The target is acetolactate synthase from Roseobacteraceae, possibly a single domain of it.

Target sequence: MCAAMLLLASPLAAAEVPSGQEVVLHEVLVDAQETVTWLRFRFLTPQIAAGATQVSFDVAGQDMLHLCETVALPYIDEYTLSGDKVVISFMDRITEFGQPDPDAVQYFESFRPENGVCMWDEF

Starting binder: MTKEEREEKLEEIMEVVREQFKIPEENRRKQESLLRRKLEENAGNLEGAKEAVEIVFGKIGLSPSAMEKLYEILER

Predicted structure:
């Protein structure tokens, strides 16, 4: 079931976000570290690229919260994922997770899921 | 480690992070501030300092080689 998710698009279709930018879910990762298990939802968001029309990090923060609640939490429930924190990440071009890419613009925010909402992490 | 050593290590760590991704200045400042506090809390505790690095930079997901560099900086 999960192996075909990139091809199905149904539960992974981007929801409307407050900024109106284009958002496409690229990859979902369960990243079990020693102290924290990170549930990573990596989105391709070309409009955060540097330039005159860049969607800023501050503006994108509301988009990330929205996606955490409308995409990530339902995904976690549907596939019964287990983790401590949800990370919503934006990238202006497709990047390989864990590899340096100093030319790609990336935004990251982590959330603590709590009773159907995503609470901002103190970080 | 002394306060001076902590600040030198913090700067080296933040440079490694800057080399990995183009991240917003606000994110970088918050990470630096948090790491500074955690390194102070873990003065003389190498294992705690390594854990702090993992927690602070976990949301961005540094490469294994970058994480090794951060640990080496702390071990010095």
């Amino acid at each position: 079931m999960c192996a075909a998710m990139l091809l199905l698009a149904s539960p992974l279709a981007a929801a409307e976000v407050p900024s109106g930018q284009e958002v496409v879910l690229h990859e979902v990762l369960v990243d079990a570290q020693e102290t924290v298990t990170w549930l990573r939802f990596r989105f391709l968001t070309p409009q955060i690229a540097a330039g005159a029309t860049q969607v800023s990090f501050d503006v994108a923060g509301q988009d990330m919260l929205h996606l955490c609640e409308t995409v990530a939490l339902p995904y976690i429930d549907e596939y019964t994922l287990s983790g401590d924190k949800v990370v919503i990440s934006f990238m202006d071009r497709i990047t390989e997770f864990g590899q340096p890419d100093p030319d790609a613009v990336q935004y990251f925010e982590s959330f603590r899921p709590e009773n159907g909402v995503c609470m901002w992490d103190e970080f | 480690m002394t306060k001076e050593e902590r600040e030198e290590k913090l700067e080296e760590i933040m440079e490694v992070v800057r080399e990995q991704f183009k991240i917003p200045e606000e994110n970088r400042r918050k990470q630096e501030s948090l790491l500074r506090r955690k390194l102070e809390e873990n003065a003389g505790n190498l294992e705690g300092a390594k854990e702090a690095v993992e927690i602070v930079f976990g949301k961005i997901g540094l490469s294994p080689s970058a994480m090794e560099k951060l640990y080496e900086i702390l071990e010095r």

Every verdict on binding rests on a predicted interface, so structures and outcomes alike are computed, not measured.

## Mutant 1: positions 21 and 27

When binder Phe21 goes to Met and Asn27 to Phe, predicted binding strengthens over the starting design. In the loop, Met21 keeps the contact with target Gln106 and also reaches Phe108. On helix 2, Phe27 meets target Phe57 as the asparagine did, but with an aromatic ring. Binder Lys59 also gains a hydrogen bond to target Ser110. Better coverage of the two target rings may explain the gain, though neither mutation can be credited alone. This mutant becomes the reference, the design on which the next is built.

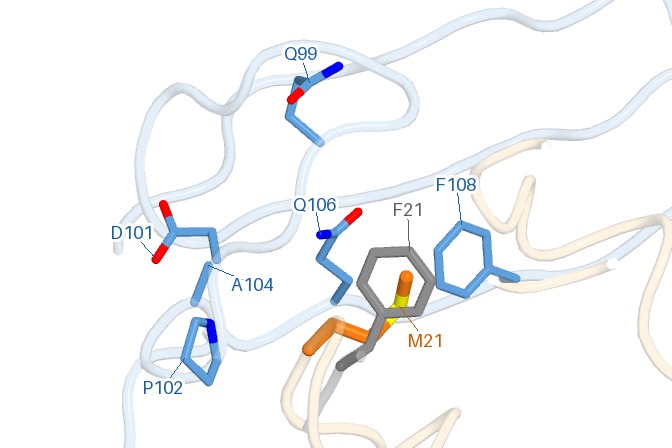
Phe21 to Met, with the old side chain in gray, the new in orange, and target residues including Gln106 and Phe108 in blue. In every panel, a dashed line is a polar contact in that particular model; a bond that most other predictions lack is treated as absent in the text.

## Mutant 2: positions 23 and 27

Once Ile23 goes to Ala and Phe27 to Leu, the binder is expected to grip far more loosely than the reference. Loop residue Ile23 only grazed target Gln106 and Phe108, while Phe27 lay against target Phe57. The mutant cannot be placed reliably on the target, so there are no new contacts to interpret. Both mutations are dropped.

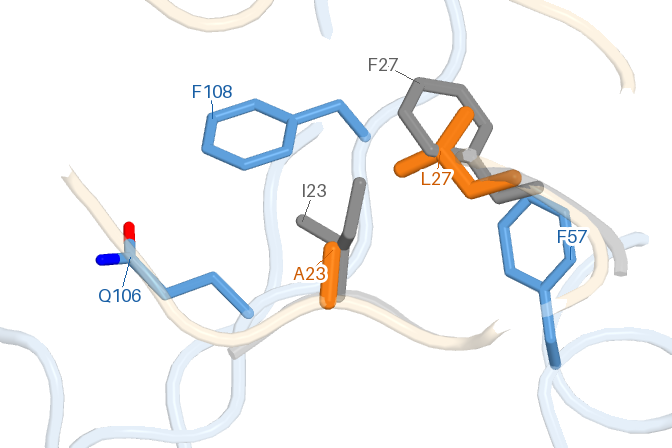
Phe27 to Leu and Ile23 to Ala, with target Phe57, Gln106 and Phe108.

## Mutant 3: position 59

Lys59 to Ile, on helix 3, is predicted to make a far better binder. The lysine lay across target Trp38, Val87 and Phe108, with a salt bridge to Glu109 and hydrogen bonds to Ser110 and the Phe123 backbone. Isoleucine gives up those polar links and sits against target Trp38, Ser110 and Phe123, keeping the backbone hydrogen bond to Arg40. Binder Ile23 settles onto target Phe108, while binder Met21 and Lys38 each lose a contact. In this largely hydrophobic site, stripping water from a lysine plausibly costs more than its bonds repay. Ile59 joins the reference.

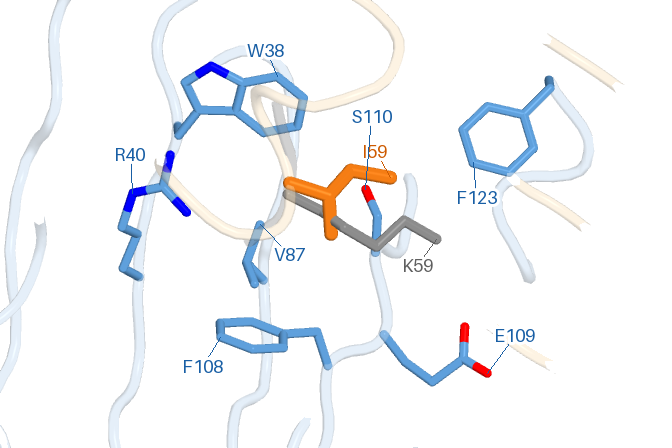
Lys59 to Ile among target Trp38, Val87, Phe108, Glu109 and Ser110.

## Mutant 4: positions 20 and 60

Gln20 to Lys with Ile60 to Phe greatly weakens computed binding. Gln20, on helix 1, rested on target Pro100 and made a backbone hydrogen bond with Asp101, whereas lysine only skims the proline. Binder Lys22 also loses its backbone bond to target Gln106. Phe60, on helix 3, still touches target Phe108, but binder Met21 no longer does. The loop seems to have loosened, through either mutation or both, and the reference stands.

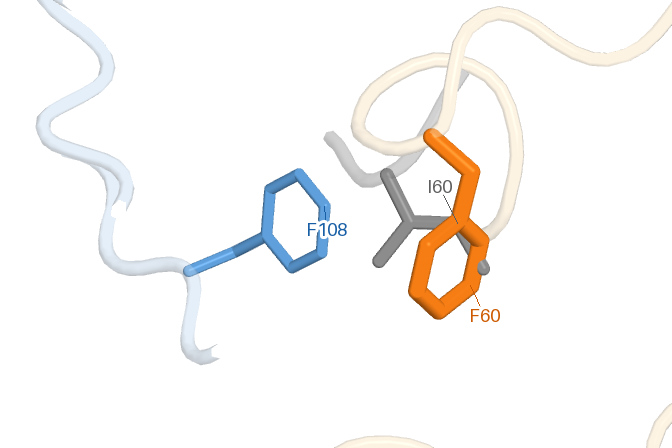
Ile60 to Phe beside target Phe108.

## Mutant 5: positions 27 and 59

When Phe27 goes to His and Ile59 to Trp, modelled binding falls sharply. Phe27 spans target Phe57 and Phe108 in the reference, but histidine keeps only Phe57. Trp59 retains the isoleucine's partners and adds target Phe108 and Glu109, while binder Ile23 leaves Phe108. A more polar ring at 27 or excess bulk at 59 could be responsible. Neither is kept.

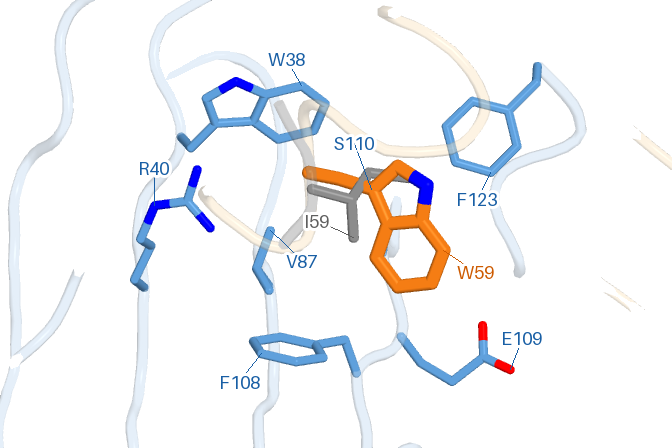
Ile59 to Trp among target Trp38, Phe108, Glu109, Ser110 and Phe123.

## Mutant 6: position 30

Once Lys30 goes to Arg, the binder is expected to hold more tightly than the reference. From helix 2, the lysine scarcely reached target Glu109. Arginine forms a salt bridge with it, probably helped by its longer reach and broad guanidinium group. Binder Ile59 now touches target Val87 and Glu109, and Met21 regains target Gln106, although Ile23 slips off target Phe108. Arg30 is carried forward.

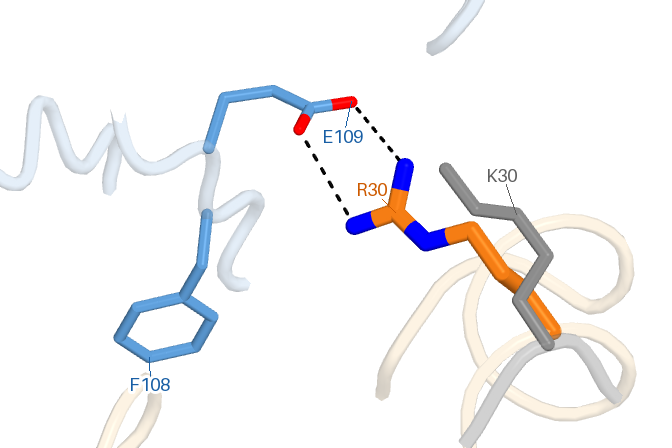
Lys30 to Arg with target Phe108 and Glu109.

## Mutant 7: position 22

Lys22 to Arg is predicted to be roughly neutral. This loop residue lies along target Pro102, Asp103 and Val105, pairing its backbone with Ala104 and Gln106. Arginine preserves all that, adding packing against Ala104 and a hydrogen bond to the Pro102 backbone. The main-chain pairing, which either residue supplies, may be what matters here. The reference keeps lysine.

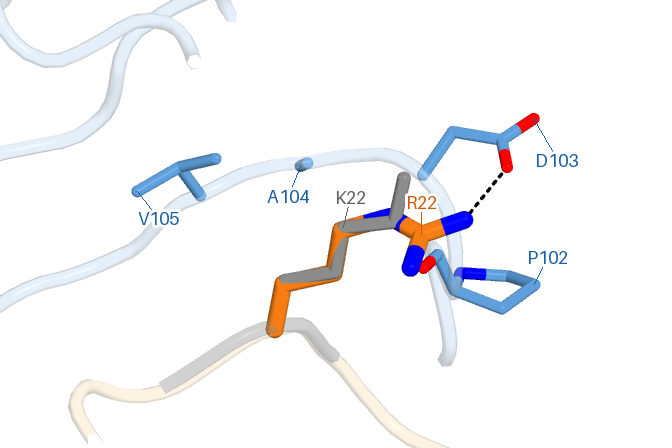
Lys22 to Arg along target Pro102, Asp103, Ala104 and Val105.

## Mutant 8: position 60

Ile60 to Ala leaves computed binding about where it is. Even a methyl group maintains the contact with target Phe108, suggesting that the rest of the isoleucine contributes little. The reference is unchanged.

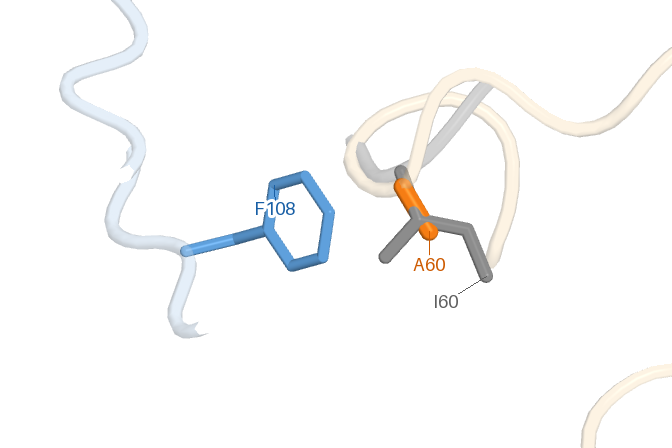
Ile60 to Ala beside target Phe108.

## Mutant 9: positions 20 and 30

When Gln20 goes to Met and Arg30 to Val, predicted binding becomes much weaker. Met20 preserves both the packing against target Pro100 and the backbone bond to Asp101. Val30, short and uncharged, loses the salt bridge to target Glu109 and merely brushes Phe123. That loss is the likelier cause, though the pairing prevents a firm assignment. Both mutations are discarded.

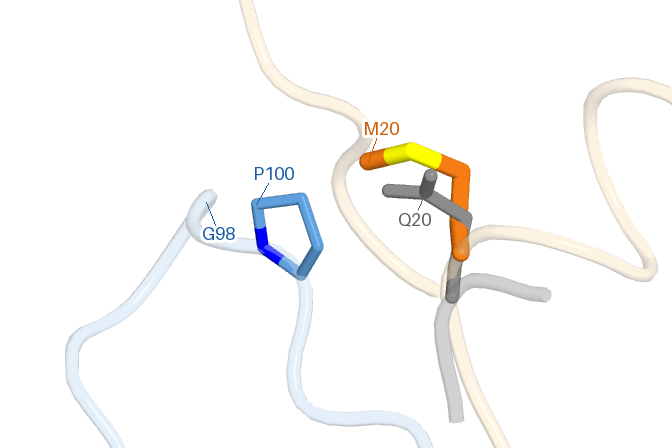
Gln20 to Met near target Gly98 and Pro100.

## Mutant 10: positions 27 and 59

Once Phe27 goes to Leu and Ile59 to Gln, the modelled grip is far looser than that of the reference. Leucine still reaches target Phe57 and Phe108, though without an aromatic face. Gln59 keeps target Val87, Phe108 and the bond to Arg40, but loses Trp38, Glu109 and Ser110. An amide probably suits this greasy site poorly, and the missing ring may add to the cost. Neither mutation is retained.

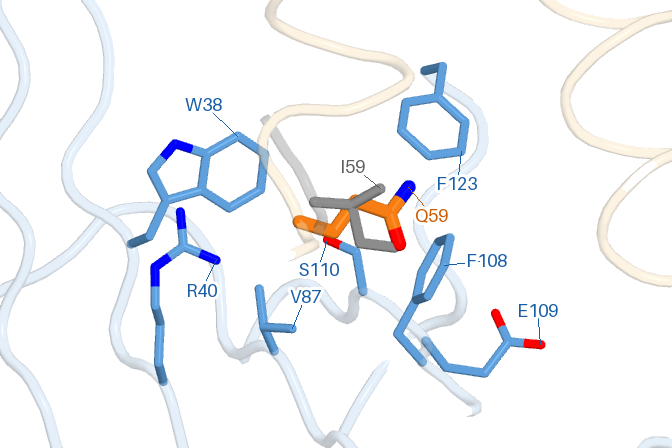
Ile59 to Gln among target Trp38, Arg40, Val87 and Phe108.

## Mutant 11: positions 27 and 60

Phe27 to Gln with Ile60 to Val gives a worse predicted binder. Gln27 still touches target Phe57 and Phe108 and adds a hydrogen bond to the latter's backbone, while Val60 stays on Phe108. Elsewhere, contacts slip at target Gln106, Ala104 and Val87. Since position 60 tolerates alanine, suspicion falls on the loss of the ring at 27. The reference stands.

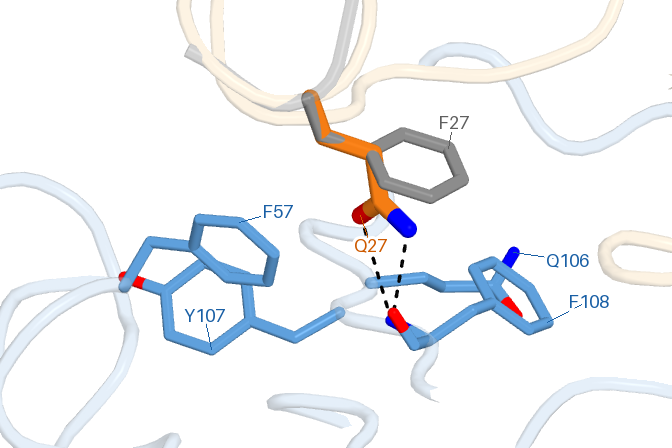
Phe27 to Gln with target Phe57, Gln106, Tyr107 and Phe108.

## Mutant 12: position 59

Ile59 to Lys, restoring the starting residue, weakens computed binding. Lysine recovers its hydrogen bonds to target Ser110 and the Phe123 backbone but loses the packing against Val87 and Glu109. With binder Arg30 now present, it makes no salt bridge to Glu109 either. Polar bonds again seem a poor exchange for a compact hydrophobic fit, and isoleucine stays.

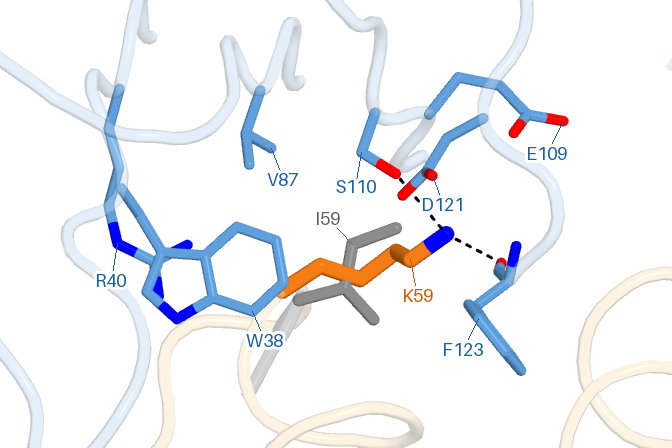
Ile59 to Lys among target Trp38, Val87, Glu109, Ser110 and Phe123.

## Mutant 13: positions 32 and 59

When Glu32 goes to Arg alongside Ile59 to Lys, binding is expected to weaken. Position 32, on helix 2, makes no lasting contact with either side chain. Lys59 forms the same hydrogen bonds as before, this time keeping target Val87 but still losing Glu109. Binder Glu26 is no longer close to the like charge of target Asp58, yet the result resembles that of lysine alone. Both mutations are dropped.

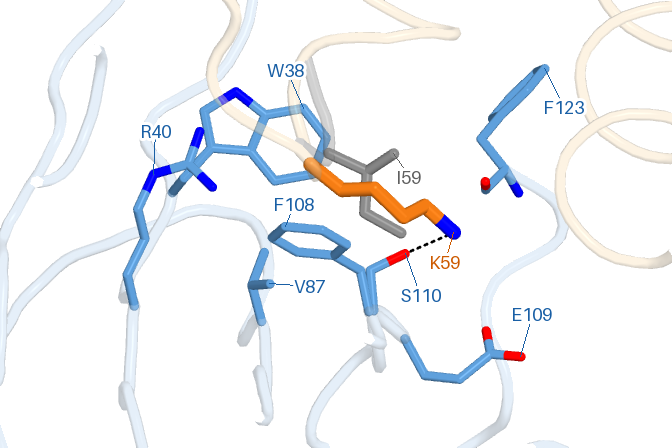
Ile59 to Lys among target Trp38, Val87, Phe108, Ser110 and Phe123.

## Mutant 14: position 34

Once Leu34 goes to Thr, the predicted grip is about as tight as that of the reference. Both side chains reach from helix 2 to target Phe123, and with threonine, binder Phe27 and Gln31 close in on that ring too. Losses in the loop, including the backbone bond from Lys22 to target Ala104, may offset this. Leucine remains.

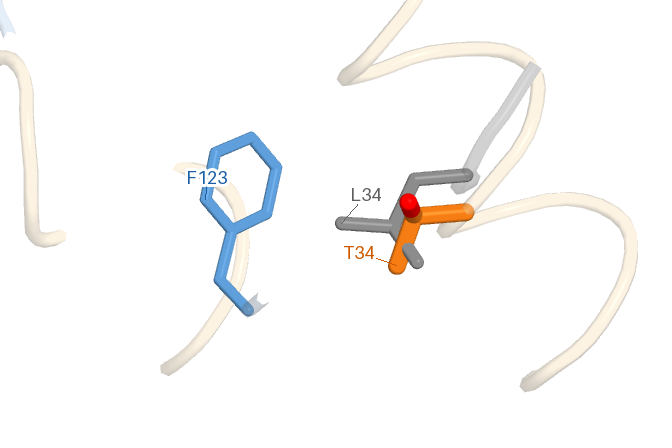
Leu34 to Thr beside target Phe123.

## Mutant 15: positions 34 and 60

Leu34 to Trp with Ile60 to Met is predicted to make a better binder. The broad indole covers target Glu122 as well as Phe123, while methionine keeps the contact with target Phe108. Binder Phe27 and Arg30 also gather around Phe123, with Arg30 touching Glu122. Fuller enclosure of the end of the target chain may explain the gain, but neither mutation is tested alone. Both enter the reference.

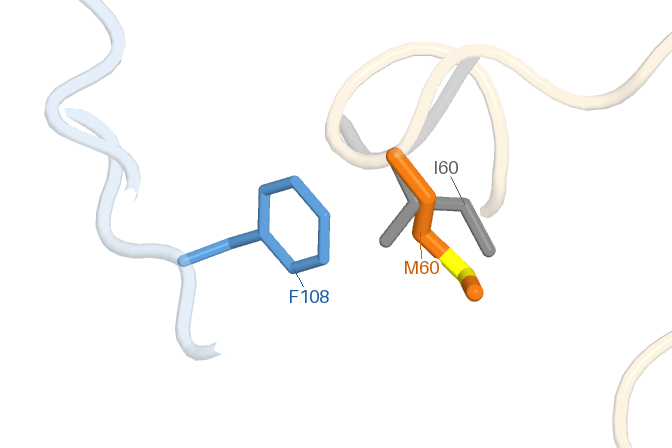
Ile60 to Met beside target Phe108.

## Mutant 16: position 62

Leu62 to Tyr severely weakens modelled binding. In the loop after helix 3, either residue only grazes target Gly98. Binder Ile23 and Ile59 even gain packing, against target Phe108 and Phe123 respectively, so the contacts do not explain the drop. The reference keeps leucine.

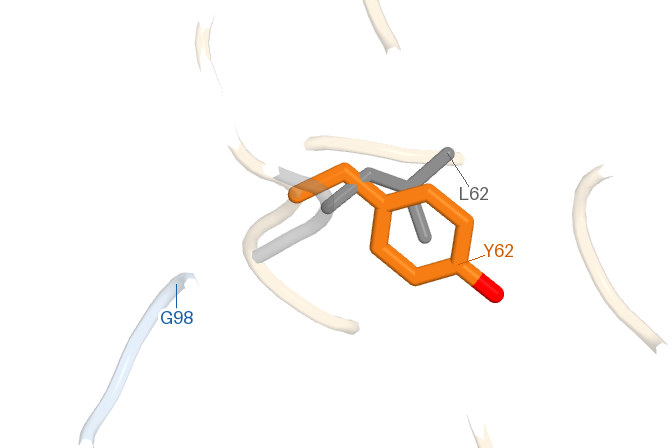
Leu62 to Tyr near target Gly98.

## Mutant 17: position 31

When Gln31 goes to Leu, predicted binding stays much the same. Either side chain rests on target Phe123 from helix 2. Binder Arg30 gains a hydrogen bond to the target Glu122 backbone, Ile59 trades target Phe108 and Glu109 for Phe123, and Glu51 leaves target Thr35. These shifts apparently cancel, and glutamine stays.

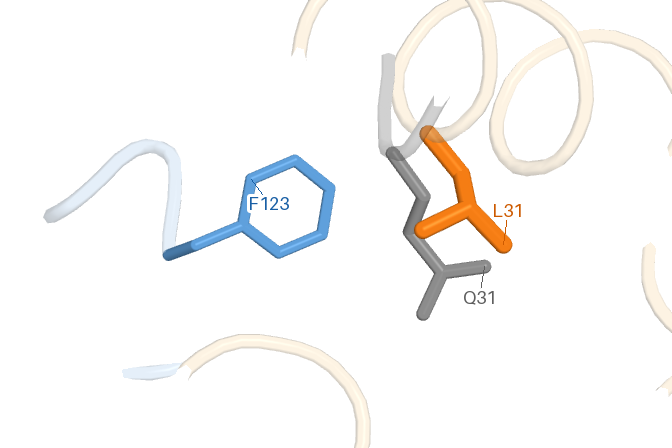
Gln31 to Leu beside target Phe123.

## What the predictions favor

The best design is mutant 15, carrying Phe21 to Met, Asn27 to Phe, Lys30 to Arg, Leu34 to Trp, Lys59 to Ile and Ile60 to Met. Its interface is confidently modelled, and it is predicted to bind far better than the start.

Final binder: MTKEEREEKLEEIMEVVREQMKIPEEFRRRQESWLRRKLEENAGNLEGAKEAVEIVFGIMGLSPSAMEKLYEILER

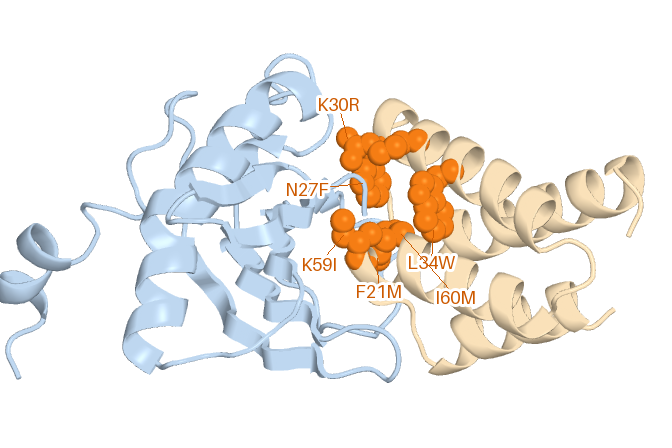
The final complex, with the target in pale blue, the binder in pale orange, and side chains that differ from the start as orange spheres.

The predictions favor hydrophobic coverage of target Trp38, Phe57, Phe108 and Phe123, supported by well-placed polar bonds. The clearest preferences, each isolated by a single mutation, are a compact hydrophobic isoleucine at binder position 59 and an arginine at 30 that reaches target Glu109. Paired mutations support phenylalanine at 27, spanning target Phe57 and Phe108, methionines at 21 and 60 against Phe108, and tryptophan at 34 over target Glu122 and Phe123. Backbone bonds complete the interface, tying binder residues 20 and 22 to target Asp101, Ala104 and Gln106, and binder residues 58 and 59 to target Arg40.

The binder appears to tolerate arginine at 22, leucine at 31, threonine at 34 and alanine at 60, without benefit. The predictions disfavor lysine at 59 and tyrosine at 62. On the less certain evidence of double mutants, they also disfavor glutamine or tryptophan at 59, replacing Phe27, losing the Arg30 salt bridge, and changes that pull the binder's loop off the target backbone.